Biochemist: The target is bis(5'-nucleosyl)-tetraphosphatase (symmetrical) from Alkalispirochaeta, possibly one domain of it: MSSFADMIPVIERLERELPRFLSPDRYSHTLRVRQVAEALGRRFSLPLLPVGLAALAHDLERDRSHSDLLSCARERGIPLARRDLAHPVLLHGPVAADRLRREYHVVDEAVLQAVRHHTLGHPCFAEPSHQVGQVLFVADFCDPLRASVDGAMQEEILALADLPCMVREVIARTRAIFGELEEPTEQLYARLNGVNGNGA

The starting nanobody, numbered sequentially, is: QVQLQESGGGLVQAGGSLRLSCAASGSISRIQSMTWYRQAPGKQREWVATMLDDGETFYASSVEGRFTLSRDNAKNTVYLQMNSLKPEDTAVYYCNLWTDDDDYWGQGTQVTVSS

This is the structural model for those sequences.
Amino acid sequence: MSSFADMIPVIERLERELPRFLSPDRYSHTLRVRQVAEALGRRFSLPLLPVGLAALAHDLERDRSHSDLLSCARERGIPLARRDLAHPVLLHGPVAADRLRREYHVVDEAVLQAVRHHTLGHPCFAEPSHQVGQVLFVADFCDPLRASVDGAMQEEILALADLPCMVREVIARTRAIFGELEEPTEQLYARLNGVNGNGA
Amino acid sequence: QVQLQESGGGLVQAGGSLRLSCAASGSISRIQSMTWYRQAPGKQREWVATMLDDGETFYASSVEGRFTLSRDNAKNTVYLQMNSLKPEDTAVYYCNLWTDDDDYWGQGTQVTVSS
Repeated sequence: MSSFADMIPVIERLERELPRFLSPDRYSHTLRVRQVAEALGRRFSLPLLPVGLAALAHDLERDRSHSDLLSCARERGIPLARRDLAHPVLLHGPVAADRLRREYHVVDEAVLQAVRHHTLGHPCFAEPSHQVGQVLFVADFCDPLRASVDGAMQEEILALADLPCMVREVIARTRAIFGELEEPTEQLYARLNGVNGNGA
Repeated sequence: QVQLQESGGGLVQAGGSLRLSCAASGSISRIQSMTWYRQAPGKQREWVATMLDDGETFYASSVEGRFTLSRDNAKNTVYLQMNSLKPEDTAVYYCNLWTDDDDYWGQGTQVTVSS
């Protein structure tokens, strides 16, 4: 049987539980990201259950305290990079992915990697089996109420012809806003280099 | 809404000390972490130090042993004690505060270390 059918009970459980884990504003963000992600999934003919699951779960741990995130990562053996000490909020992706695997029994690696790496991206998103990661990465940036990104920029990104182009443009715009990016983000950008995304 | 005010910068001779403050005011939800960054002219922003909500601290290798974070919870203020200052520490120092809702940045305070 397809692992996608096994995602239905997980999605239903998350729909019931997320309002208890997240502030109203974070929960509303999660629902908007899911809407954008599913629209992209429909546009590019991707399976919607993995897309919806990844979007629904991506901020599962976002409202935990930074000390709790760090303690959880240490306890669960989640690797800590120096950037995680500088920006403990970055741990909410890896901790959420760990919880999905351990507590929600999610085994789909594309979903787990999409959630784990949704904030910075990761070179694995360039693999054909990991387009869920590309969708979530773009959708999280293109939340229409995202305070740091204007709607015209989001519309330009969503008008691009394919997901690799959108991912590269999100990275380029993030660099323009925030300056130097973390290594995984630049590695993803480079892995998508040579596609006609920026030239197309 | 939250406002951050950095203070305590100035001109100091090499080997000297300064204490920077980052005071948070406004409608402050729970503080999750506070991070100091610095930026010298023409250079990229550099992480300096982070304090978590439980008081645990982390430092960049360039400042470890010389800089110390502390906190006054009653005043919603975090301090960066900078000892044994070097000309290389010359920069604008920014604080970045994470709360339950969002992160916030201060305007920055200039630190100049003369040789």

How does it sit?

Structural biologist: Every structure and outcome here is a prediction, with no measured affinity behind it. The nanobody covers a largely helical patch. Its CDR1 meets target Ser65, His66 and Ala86, while CDR2 runs along Ser67, Leu70, Arg74 and Leu85. CDR3 reaches target His66 and Val89, and the framework touches Leu85, Ala86, His87 and Glu180.

Biochemist: If D101T were the only difference from this parent, would binding remain the same?

Structural biologist: Yes, roughly, by prediction. Asp101 in CDR3 has no lasting contact, and threonine only grazes target Arg26. The parent stays.

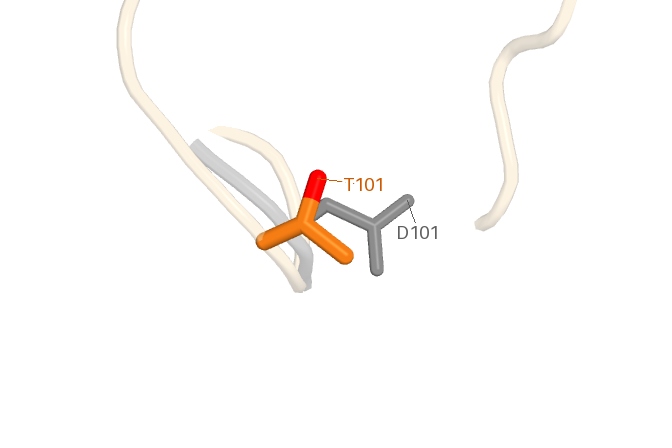
D101T, with the old side chain gray and the new one orange; target residues, blue in close-ups, are too distant to appear here. Dashes in these pictures mark polar contacts in a single prediction; the discussion ignores those that don't recur across predictions.

Biochemist: Does E56K improve recognition?

Structural biologist: No, predicted recognition worsens. Glu56 in CDR2 forms a salt bridge with target Arg74. Lysine brings a like charge and finds no steady partner.

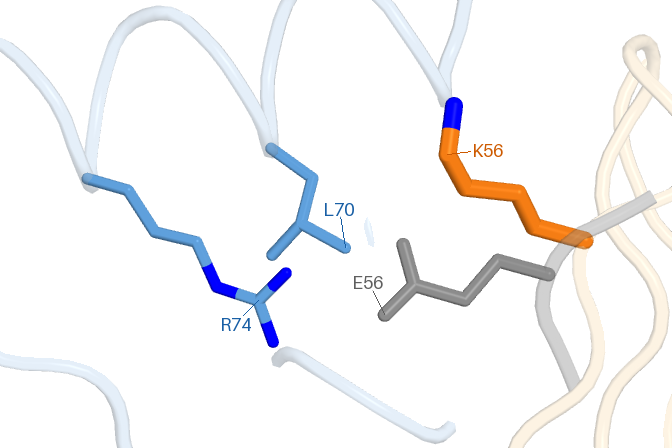
E56K with target Leu70 and Arg74.

Biochemist: What is the impact of E56A on binding strength?

Structural biologist: Predicted strength decreases. Alanine loses the salt bridge, and binder Asp53 stops packing against target Ser67. Alanine is uncharged, so repulsion alone seems not to explain the losses here.

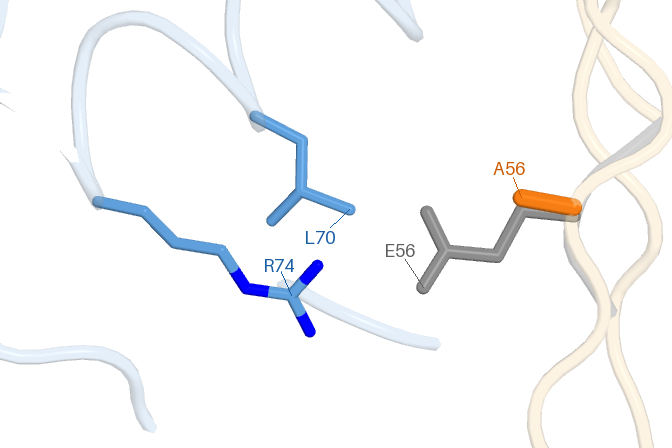
E56A beside target Leu70 and Arg74.

Biochemist: Is the E56D variant going to bind worse?

Structural biologist: Yes, it is expected to. Aspartate keeps the charge but is one carbon shorter and makes no stable contact. Reaching target Arg74 apparently takes glutamate's length, so Glu56 stays.

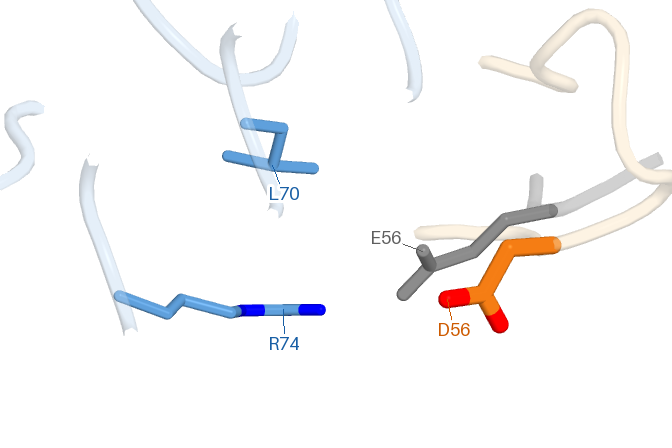
E56D near target Leu70 and Arg74.

Biochemist: Which direction does binding move with L52Y?

Structural biologist: Sharply downward, in the prediction. Leu52 in CDR2 nestles against target Ser67, Leu70 and Pro88. With tyrosine the complex cannot be placed reliably, perhaps because the ring is too large for that space.

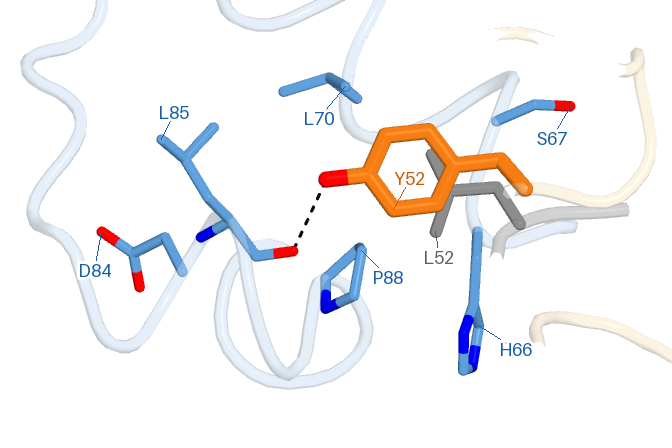
L52Y amid target His66, Ser67, Leu70, Leu85 and Pro88.

Biochemist: With T35M as the only change, would binding hold?

Structural biologist: No, it is predicted to decrease. Thr35 in CDR1 hydrogen-bonds to the backbone of target Ala86. Methionine merely brushes that residue, although binder Tyr37 picks up a bond to its backbone. The long side chain may fit poorly.

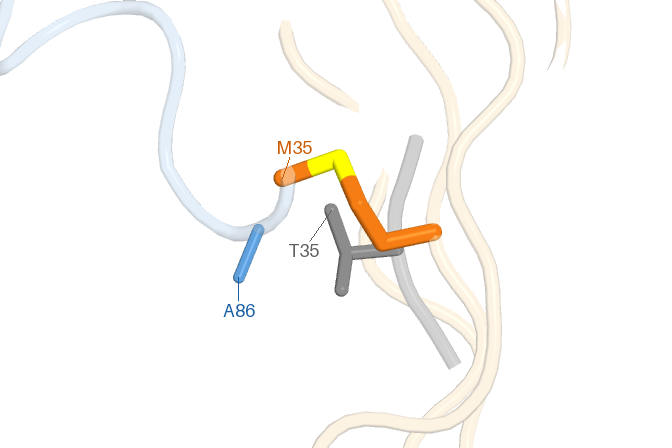
T35M with target Ala86.

Biochemist: Does D101V confer better recognition?

Structural biologist: Yes, predicted recognition improves, and this becomes the parent. Neither aspartate nor valine touches the target consistently, and binder Gln44 loses its hydrogen bond to target Glu180. The contacts do not explain the gain.

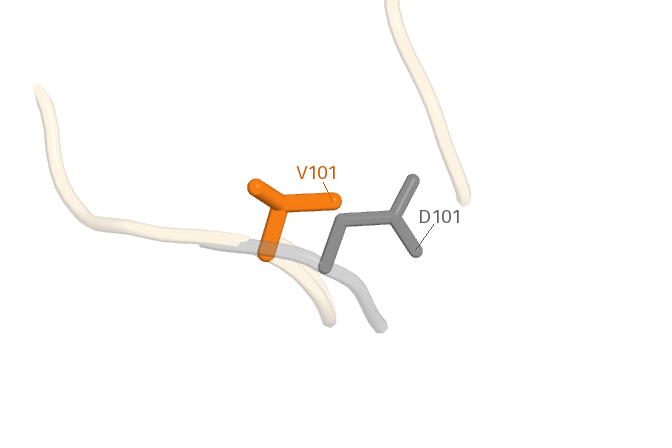
D101V, with no target residue near enough to draw.

Biochemist: How does W98Q affect binding strength?

Structural biologist: Computed strength increases, and the mutation joins D101V in the parent. Trp98 in CDR3 rests on target His66 and Val89. Glutamine keeps His66, packs against His87, and hydrogen-bonds to His87 and the Ala86 backbone. Its amide, both donor and acceptor, seems well matched to these polar groups. Elsewhere, binder Gln44 regains its bond to target Glu180, while binder Ser33 loses packing on target His66.

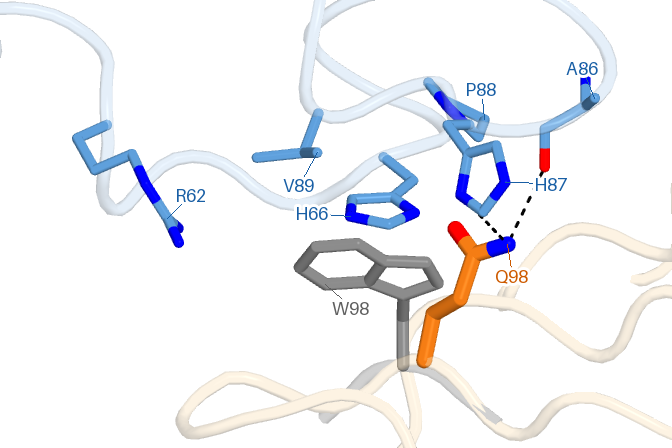
W98Q among target His66, Ala86, His87 and Val89.

Biochemist: Will the Q98M variant bind worse?

Structural biologist: Yes, far worse, by prediction. Methionine is similar in size but loses both hydrogen bonds, settling on target His66 and Val89 as tryptophan did. That suggests the amide matters. Binder Thr35 also loses its bond to target Ala86, Thr50 switches from the target's Leu85 backbone to Ala86, and Phe58 leaves target Arg74. Gln98 stays.

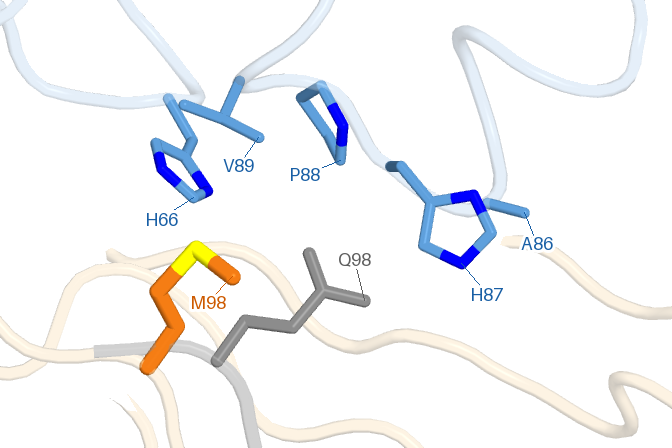
Q98M among target His66, Ala86, His87 and Val89.

Biochemist: Which way does binding go with S33H?

Structural biologist: Steeply down, as modelled. Ser33 in CDR1 hydrogen-bonds to target His66, whereas the histidine variant has no dependable binding orientation. There may be room only for a small side chain.

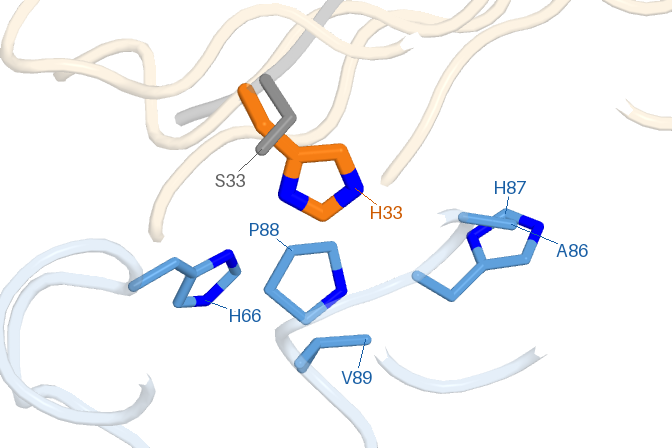
S33H near target His66, Ala86, His87 and Pro88.

Biochemist: If D54Y were the sole difference from the parent, would binding be unchanged?

Structural biologist: No, a large drop is predicted. Tyrosine lies against target Ser67, as Asp54 in CDR2 does, but its neighbors suffer. Binder Asp53 loses its hydrogen bonds to Ser67, and Leu52 comes off target Pro88. The ring plausibly disturbs how the loop sits.

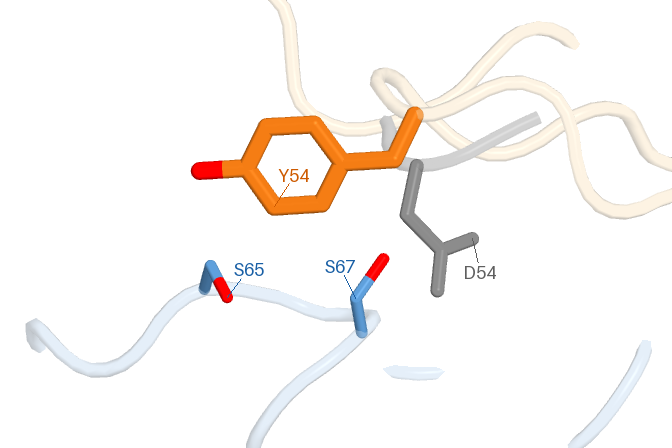
D54Y with target Ser65 and Ser67.

Biochemist: Does T35V improve recognition?

Structural biologist: Yes, in the prediction, and it is carried forward. Valine gives up threonine's bond to target Ala86 and makes only glancing contact, while binder Tyr37 stops packing on target His87. Those losses do not explain a gain. Since methionine fared worse in an earlier parent, a compact, branched shape may matter more than the hydroxyl.

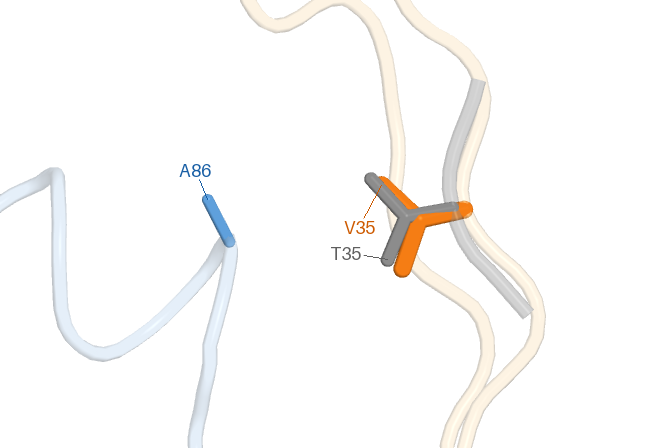
T35V with target Ala86.

Biochemist: What does D54Q do to binding strength?

Structural biologist: Predicted strength is essentially unaffected, so the parent stays. Glutamine packs against target Ser67 like aspartate and adds a hydrogen bond to it through the binder's backbone. The charge looks dispensable, which points to bulk as tyrosine's problem.

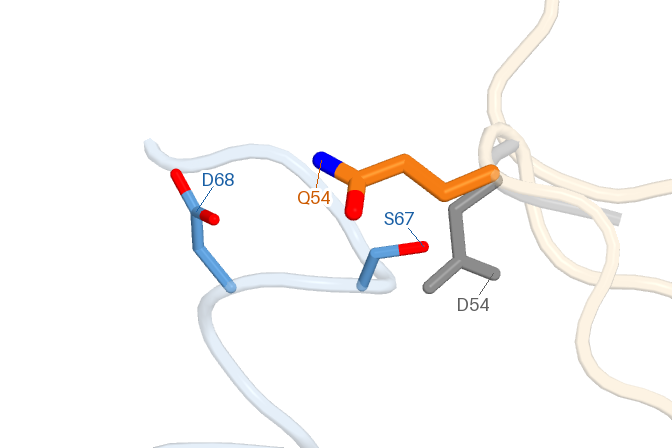
D54Q with target Ser67 and Asp68.

Biochemist: Is S33Y going to bind worse?

Structural biologist: Yes, it is expected to be much worse. The serine that bonds to target His66 is gone, and no credible arrangement emerges. As with histidine, crowding is a likely cause.

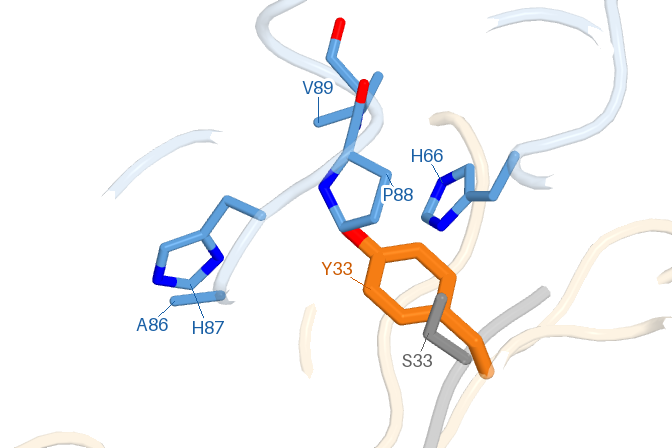
S33Y laid onto the earlier design's pose, near target His66, Ala86, His87 and Pro88.

Biochemist: Where does binding move with D53N?

Structural biologist: Nowhere much; the prediction stays flat and the parent stands. Asp53 in CDR2 hydrogen-bonds to target Ser65 and Ser67. Asparagine drops the Ser65 bond and the packing on Ser67, but still bonds to Ser67's side chain and backbone. Those bonds need no charge and may be enough.

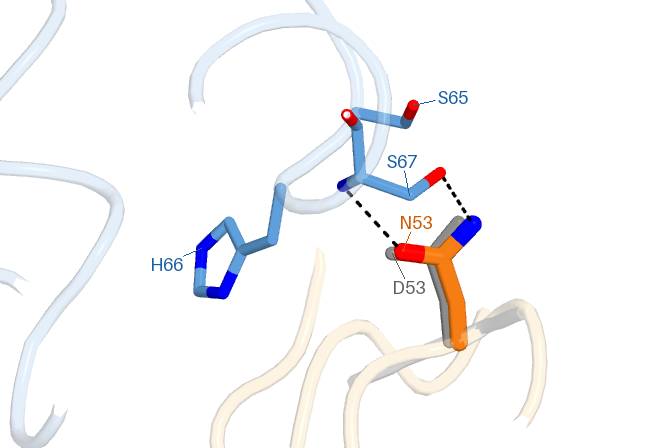
D53N with target Ser65, His66 and Ser67.

Biochemist: With only T50A changed, would binding stay the same?

Structural biologist: No, it is computed to decrease, so threonine stays. In this parent, Thr50 in CDR2 hydrogen-bonds to the backbone of target Leu85. Alanine has no hydroxyl and hardly reaches that residue, and binder Leu52 loses contact with target Ser67. The threonine probably helps seat the loop.

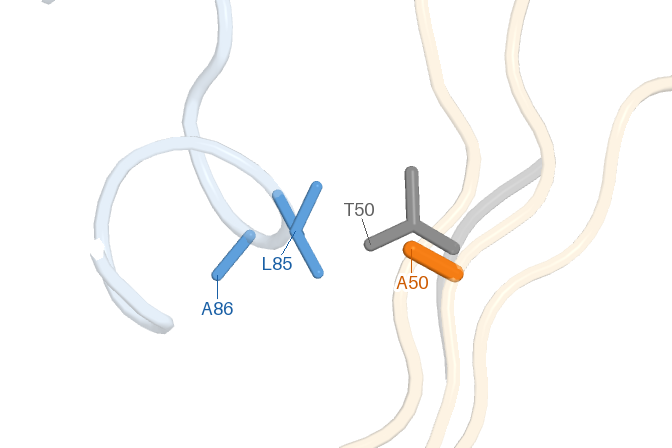
T50A with target Leu85 and Ala86.

Biochemist: Does L52F give better recognition?

Structural biologist: No, predicted recognition worsens greatly. Phenylalanine keeps leucine's contacts with target Leu70 and Pro88 but trades Ser67 for His66, and binder Gln98 loses its bond to target His87. Together with tyrosine, this suggests the site suits leucine's shape better than a ring.

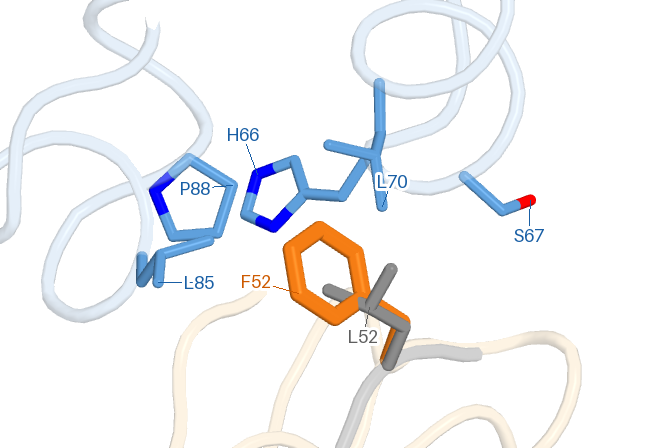
L52F amid target His66, Ser67, Leu70, Leu85 and Pro88.

Biochemist: Which design is best overall?

Structural biologist: The one carrying T35V, W98Q and D101V, predicted to bind far better than the start, with a confidently modelled interface: QVQLQESGGGLVQAGGSLRLSCAASGSISRIQSMVWYRQAPGKQREWVATMLDDGETFYASSVEGRFTLSRDNAKNTVYLQMNSLKPEDTAVYYCNLQTDVDDYWGQGTQVTVSS

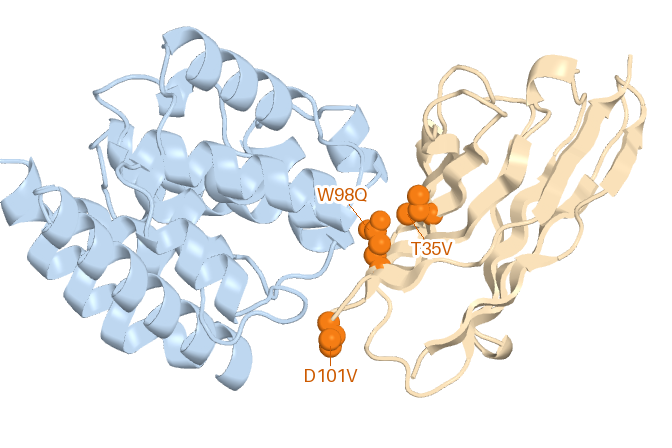
The final complex, with the target pale blue, the binder pale orange and the changed side chains as orange spheres.

Biochemist: So what does this target want from a binder?

Structural biologist: The predictions favor well-fitted polar groups around a modest hydrophobic contact. On the binder, that means glutamine at 98 for target His87 and the Ala86 backbone, serine at 33 for His66, threonine at 50 for the Leu85 backbone, and glutamate at 56, long enough to reach Arg74. Leucine at 52 fits against target Leu70 and Pro88. Along target Ser67, binder position 53 accepts aspartate or asparagine, and 54 aspartate or glutamine. Valine is favored at 35 and 101, for reasons the contacts leave open. Binder Gln32, Tyr37, Gln44, Trp47 and Phe58 also line the interface but are untested.

The predictions disfavor rings at 33, 52 and 54, methionine at 35, hydrophobic side chains at 98, trimming 50 to alanine, and shortening or reversing the charge of Glu56.